# Substitutions in a minibinder designed against a bacterial glyoxalase

The target is a bacterial glyoxalase, possibly a single domain of the full protein, and the binder is a 72-residue helical miniprotein.

Target sequence: MKLNAGIITSKLDETKKFYRDVLGFGVRFESDWYILLHTPDGNDEIAFLQPEHPGQAPVFQPAFNGKGVFLTIEVEDVDAEYKRIKELKIPVVVELKNEDWGDRHFAVVDPNGIGIDFVKHTAPGS

Starting binder: GKKLNIDFEDVITDDDLLKVADEMIEYAKENNPKMLKNVQRLRELFKEGEISFYQVKFLLSMERTRELARQQ

Predicted structure:
């Protein structure tokens, strides 16, 4: 079983630029209505597509409403990622911190309202 | 049009997929430059092994359906 996500949005160009230039994702395929992105290592994919495509079933027609989704991006050096994001002047919505469950993380928001949680997993309280 | 009456249930092998892509390219050369660009890129990525058979089949079917809708 494999999983990827598709997000329906009218903000394709802005989204492509954010994921490519801020998150370092590659663009595997792009058109005027559909964008297939991949993680830097090529192993994971996410798609963004225009709303109201005539070939899509009704459940896939409406645009994402902008709330209640986040992506976890596990990184080797979350402090370096935080510094890089700050240098790019991207607003940070969760400041870099350690959580008592063992994560060190910070978060930004993509153009669609999707939370982007950069995480280094650590052992709690060892 | 008539050249886009493709039953994607009949697209089973890589050769089937490439044949359909080529038919769509020939249609798009005369009819839709955006569709042409999209289908050519999908064909290229598929031949290079960068995108799966099922992803290309899905995306080609969506290009066909959107073009049919545009003509109405």
């Amino acid at each position: 079983m494999k999983l990827n996500a598709g997000i329906i949005t009218s903000k394709l160009d802005e989204t492509k630029k954010f994921y490519r230039d801020v998150l370092g994702f590659g663009v595997r395929f792009e058109s005027d209505w559909y964008i297939l992105l991949h993680t830097p290592d090529g192993n994971d994919e996410i798609a963004f597509l225009q709303p109201e495509h005539p070939g899509q079933a009704p459940v896939f027609q409406p645009a994402f409403n902008g709330k209640g989704v986040f992506l976890t991006i596990e990184v080797e050096d979350v402090d370096a990622e935080y510094k890089r994001i700050k240098e790019l002047k991207i607003p940070v919505v969760v400041e870099l911190k350690n959580e008592d469950w063992g994560d060190r993380h910070f978060a930004v928001v993509d153009p669609n309202g999707i939370g982007i949680d950069f995480v280094k997993h650590t052992a709690p309280g060892s | 049009g008539k050249k886009l009456n493709i039953d994607f249930e009949d697209v089973i092998t890589d050769d089937d997929l490439l044949k359909v892509a080529d038919e769509m390219i020939e249609y798009a050369k005369e009819n839709n430059p955006k569709m042409l660009k999209n289908v050519q890129r999908l064909r290229e990525l598929f031949k290079e092994g960068e995108i799966s058979f099922y992803q290309v089949k899905f995306l080609l079917s969506m290009e066909r359906t959107r073009e049919l809708a545009r003509q109405q």

The site comprises the target's strand residues R28, F29, Y34, L36, E45 and L49, and its loop residues S31, D32, W33 and H53 to Q56. The binder meets it with helix 2, helix 3 and the loop between them. All structures and binding changes described here are computational predictions, not experimental observations. Each mutant is built on and compared with the current lead, initially the starting binder. Substitutions always refer to the binder.

## L45N/E63Q

This mutant scores below the current lead. Binder L45, in helix 2, lies against target F29, while E63, in helix 3, hydrogen-bonds to target W33. With both amides in place, the model cannot position the binder reliably. A polar asparagine may suit the aromatic ring poorly, but the two effects cannot be separated.

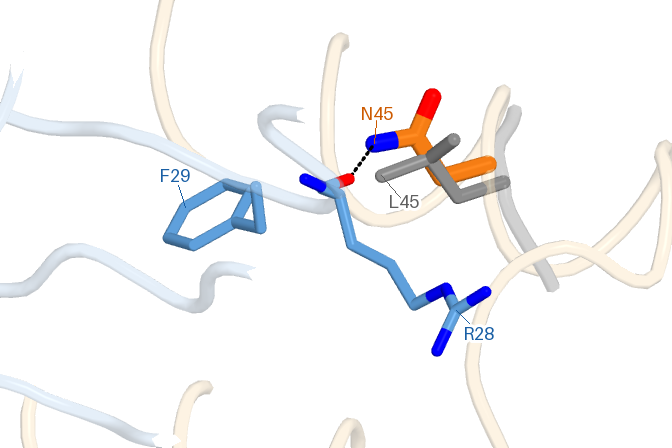
L45N near target R28 and F29, with the old side chain in gray, the new one in orange and target residues in blue. Here and below, any dashes link polar atoms that lie close in one sampled model; some don't hold up in repeat predictions, and the text doesn't count them.

## E63K

E63K is expected to be a much weaker binder. The original glutamate sits near the negatively charged target D32, so lysine might seem a natural partner, yet no dependable binding mode emerges. Lysine cannot accept a hydrogen bond from target W33 and may repel the binder's own R66, though neither explanation can be checked without a reliable structure.

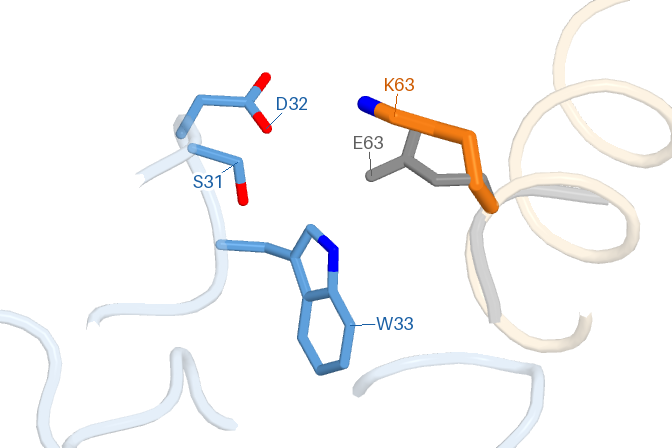
E63K beside target S31, D32 and W33.

## K34H/N38L

These helix 2 substitutions together score below the current lead. Binder K34 only grazes target D32, whereas histidine rests on it and forms a hydrogen bond. Leucine at 38 keeps the asparagine's contact with target S31 but cannot reproduce its hydrogen bond to D32. A hydrophobic group may be unwelcome at this polar loop, although neither change is tested alone.

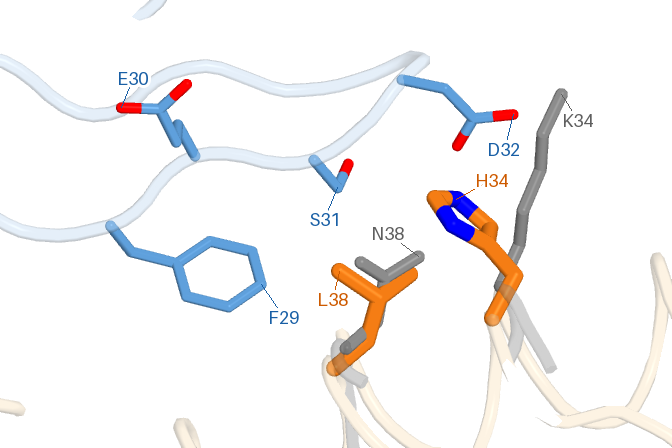
K34H/N38L near target F29, E30, S31 and D32.

## M62H

Histidine at 62 is expected to make a weaker binder. In helix 3, M62 nestles among target W33, H53, G55 and Q56. Histidine touches the same residues and hydrogen-bonds to Q56 and the G55 backbone, but the hydrogen bond to the H53 backbone is lost. A flexible, nonpolar methionine probably fills this space better than a rigid, polar ring.

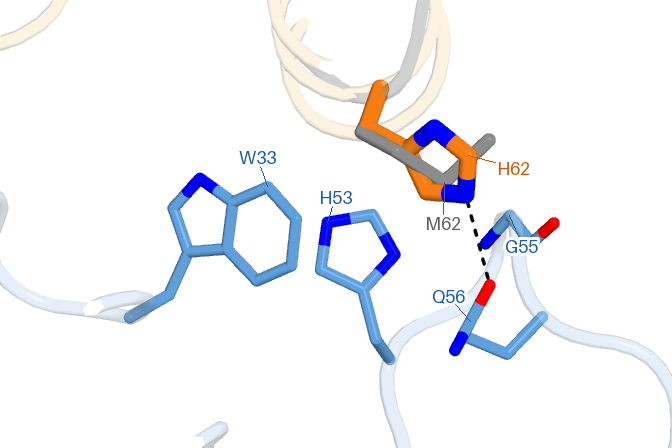
M62H among target W33, H53, G55 and Q56.

## E63I

E63I scores about level with the current lead. Isoleucine trades the hydrogen bond to target W33 for nonpolar contact with its ring and removes the negative charge beside target D32. These changes may offset one another. The hydrogen bond is evidently dispensable, so its loss alone is unlikely to explain E63K.

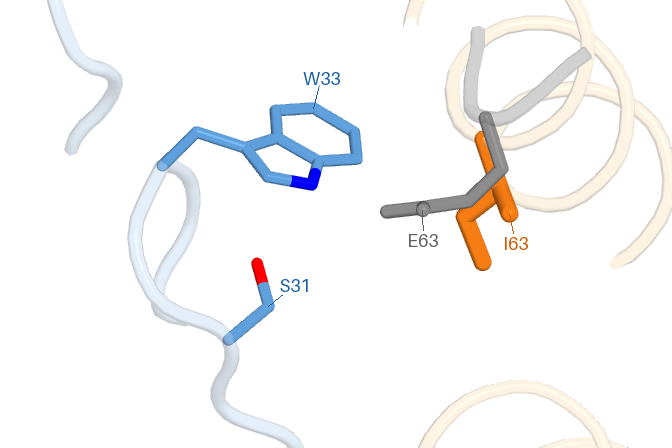
E63I next to target S31 and W33.

## L45F

Phenylalanine at this helix 2 position scores below the current lead. Like leucine, it contacts target F29, and the contacts offer no clear reason for the drop. The larger ring may be difficult to accommodate.

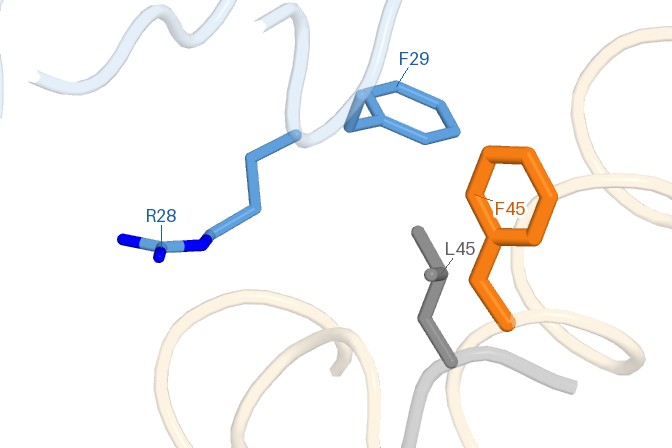
L45F alongside target R28 and F29.

## R66I

Predicted binding is essentially unchanged by R66I. The helix 3 arginine forms a salt bridge with target D32 and lies along target W33, H53 and P54, of which isoleucine reaches only H53. New salt bridges, from binder K34 to target D32 and binder E50 to target R28, may compensate.

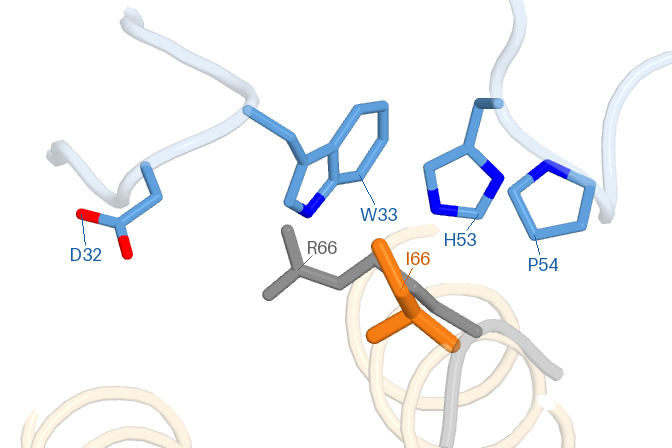
R66I with target D32, W33, H53 and P54.

## R66Q

R66Q scores on a par with the current lead. Glutamine replaces the salt bridge to target D32 with a hydrogen bond and gives up the arginine's other contacts, while binder E50 again pairs with target R28. Despite its extensive contacts, the arginine appears replaceable.

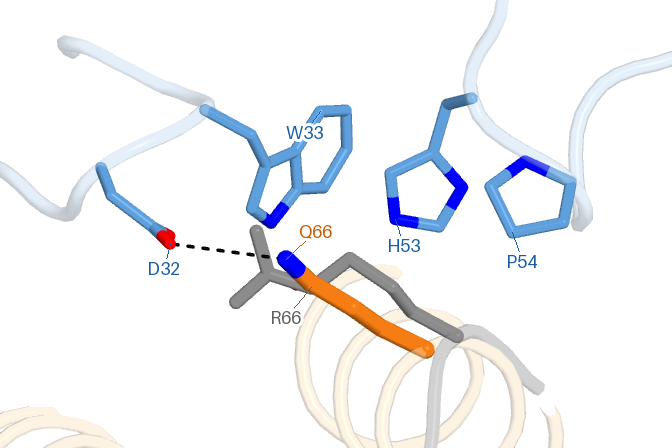
R66Q facing target D32, W33, H53 and P54.

## L59Q

L59Q is expected to bind about as well as the current lead. From helix 3, leucine touches the target aromatics F29, W33 and Y34, and glutamine retains F29 and Y34. Several hydrogen bonds elsewhere disappear as binder I51 gains contact with target F29. Glutamine's methylene groups may supply enough nonpolar surface for the rings.

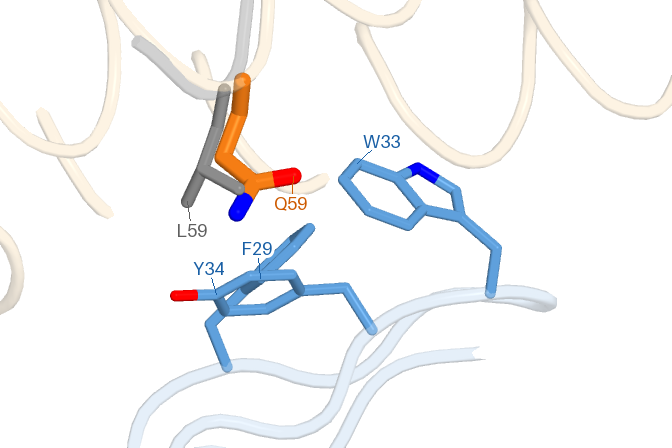
L59Q against target F29, W33 and Y34.

## R41M/F58S

The R41M/F58S mutant is expected to be a weaker binder. Methionine preserves the arginine's contact from helix 2 to target F29. In helix 3, F58 brushes target Y34 and Q56, whereas serine makes no consistent contact with the target. Removing the ring is a plausible cause, but so is removing the arginine's charge.

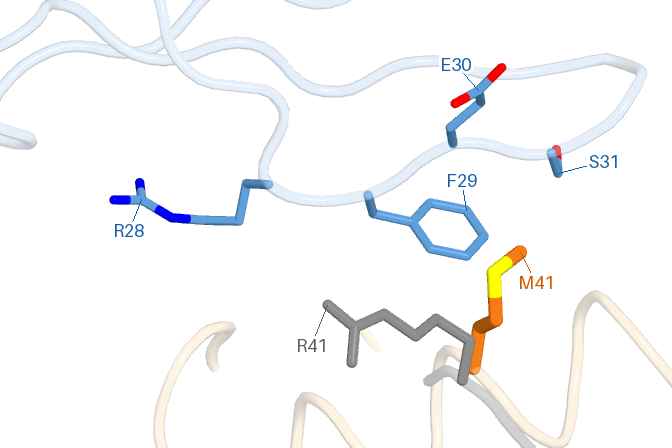
R41M near target R28, F29, E30 and S31.

## T65A

T65A scores above the current lead and is carried forward. Threonine in helix 3 presses on target G55, while alanine only skims target P54 and G55. The gain thus comes with less contact. Alanine may leave more room for the target loop, and it also favors a helix more than β-branched threonine does.

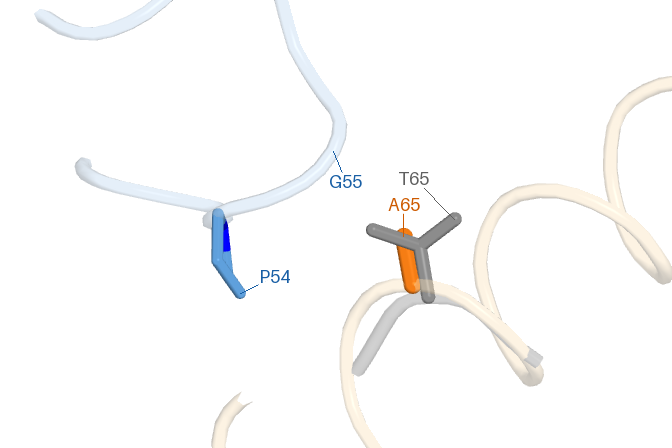
T65A opposite target P54 and G55.

## L45I

Added to T65A, L45I scores much the same as the current lead. Isoleucine maintains the contact between helix 2 and target F29, suggesting that branching matters little here for an aliphatic side chain of this size.

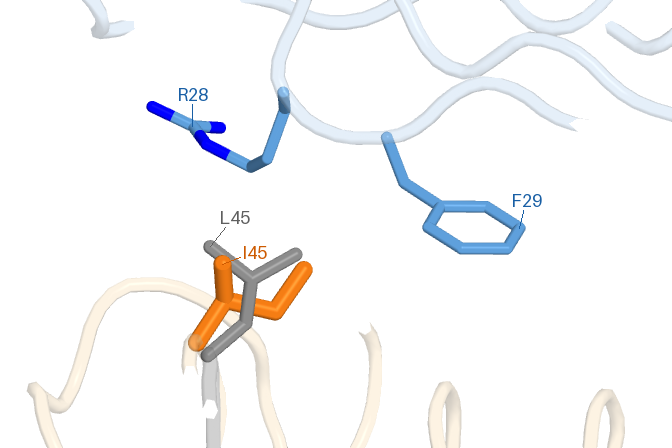
L45I beside target R28 and F29.

## Q55E

Q55E makes no appreciable difference to predicted binding. Binder Q55, in helix 3, hydrogen-bonds to target E45, and glutamate replaces that bond with a close approach of two negative charges. The contacts do not explain this tolerance, though solvent may screen the repulsion.

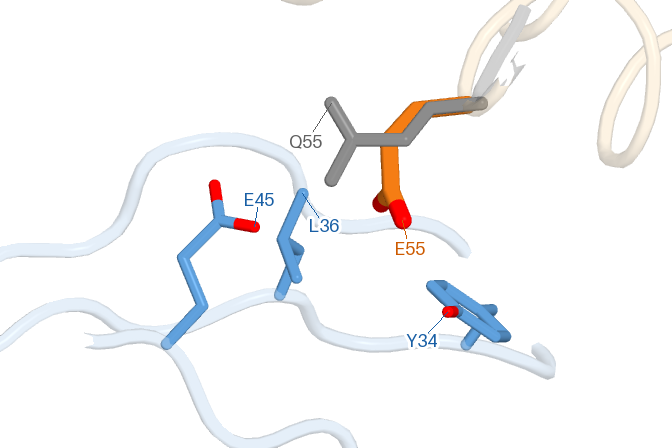
Q55E near target Y34, L36 and E45.

## Q55Y/F58V

This helix 3 pair scores far below the current lead. Tyrosine hydrogen-bonds to target N4 instead of target E45. Valine loses the contact that F58 makes with target Y34 in the current lead and finds no stable replacement. Since Q55E tolerates losing the E45 bond, the bulk of tyrosine or the missing ring at 58 is the likelier cause.

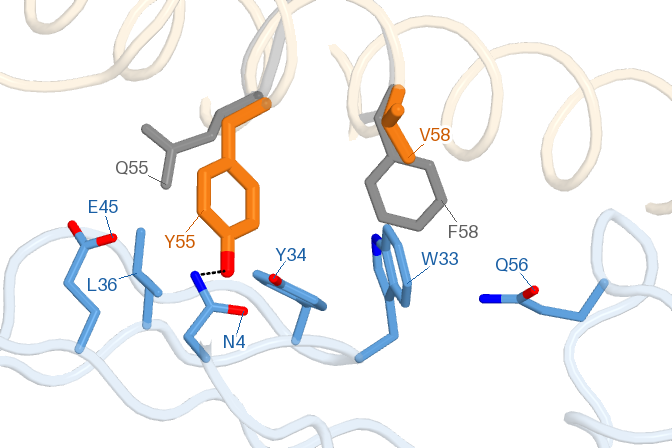
Q55Y/F58V with target N4, W33, Y34, L36, E45 and Q56.

## L45V

With L45V, the design is expected to be neither a stronger nor a weaker binder. The shorter valine only just reaches target R28 and F29, while binder K34 settles against target D32. Close contact from position 45 therefore seems unnecessary.

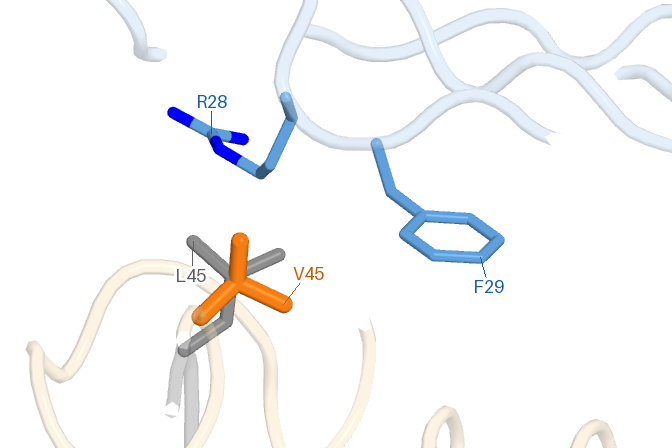
L45V near target R28 and F29.

## L42A/I51L

L42A/I51L is expected to be a stronger binder, and both substitutions join T65A in the current lead. Alanine in helix 2 still touches target F29. In the connecting loop, I51 contacts target L36, whereas leucine lies on target R28 and F29. Binder F58 also gains contact with target W33. The smaller residue at 42 may make room for leucine to reach F29, but neither change can be credited alone.

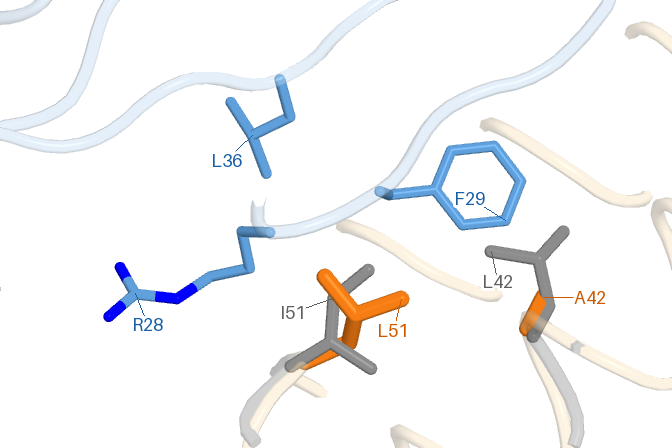
L42A/I51L around target R28, F29 and L36.

## L59I

L59I scores above the current lead and is retained. Isoleucine keeps target F29 and Y34 but releases target W33. Binder E63 now rests against W33, binder F58 extends to target L49, and binder L45 leaves F29. Glutamine at 59 also releases W33, without benefit in the starting binder, so the gain may come from the way isoleucine's compact, nonpolar shape lets its neighbors settle.

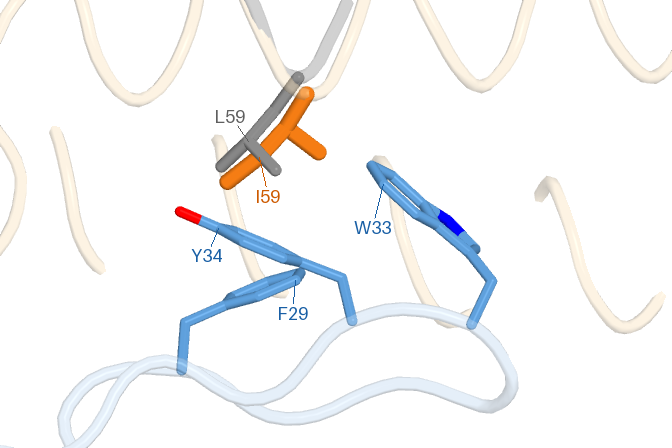
L59I among target F29, W33 and Y34.

## The resulting design

The best design carries L42A/I51L/L59I/T65A. It scores far above the starting binder, and its interface is predicted with confidence.

Final sequence: GKKLNIDFEDVITDDDLLKVADEMIEYAKENNPKMLKNVQRARELFKEGELSFYQVKFILSMERARELARQQ

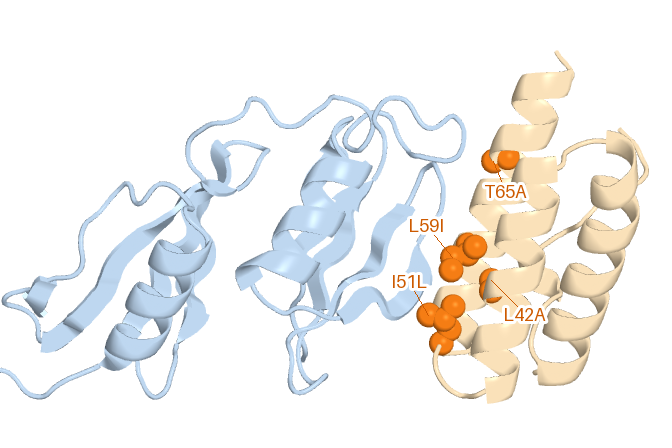
The final complex, with the target in pale blue, the binder in pale orange and side chains that differ from the start as orange spheres.

## What the target favors

The predictions favor well-fitted, mostly nonpolar coverage of the target's aromatic residues. Binder R41, A42, L51 and I59 surround target F29, with the small residue at 42 and leucine at 51 supported as a pair. I59 also reaches target Y34, and binder F58 spans target W33, Y34 and L49. Phenylalanine at 58 seems worth keeping, although both mutants that lose it carry a second change.

At the target's H53 to Q56 loop, the model prefers flexible methionine to histidine at binder position 62, and alanine to threonine at 65. Binder A69 adds a small contact with target P54.

Polar contacts appear more negotiable. Binder N38 and R66 engage target D32, E63 bonds to target W33, and Q55 bonds to target E45. Yet position 66 accepts isoleucine or glutamine, 63 accepts isoleucine, and 55 accepts glutamate. Position 45 likewise tolerates leucine, isoleucine or valine.

The predictions argue against lysine at 63, histidine at 62 and phenylalanine at 45, as well as the pairs L45N/E63Q, K34H/N38L, R41M/F58S and especially Q55Y/F58V. Overall, they reward side-chain fit more than added bulk or extra hydrogen bonds.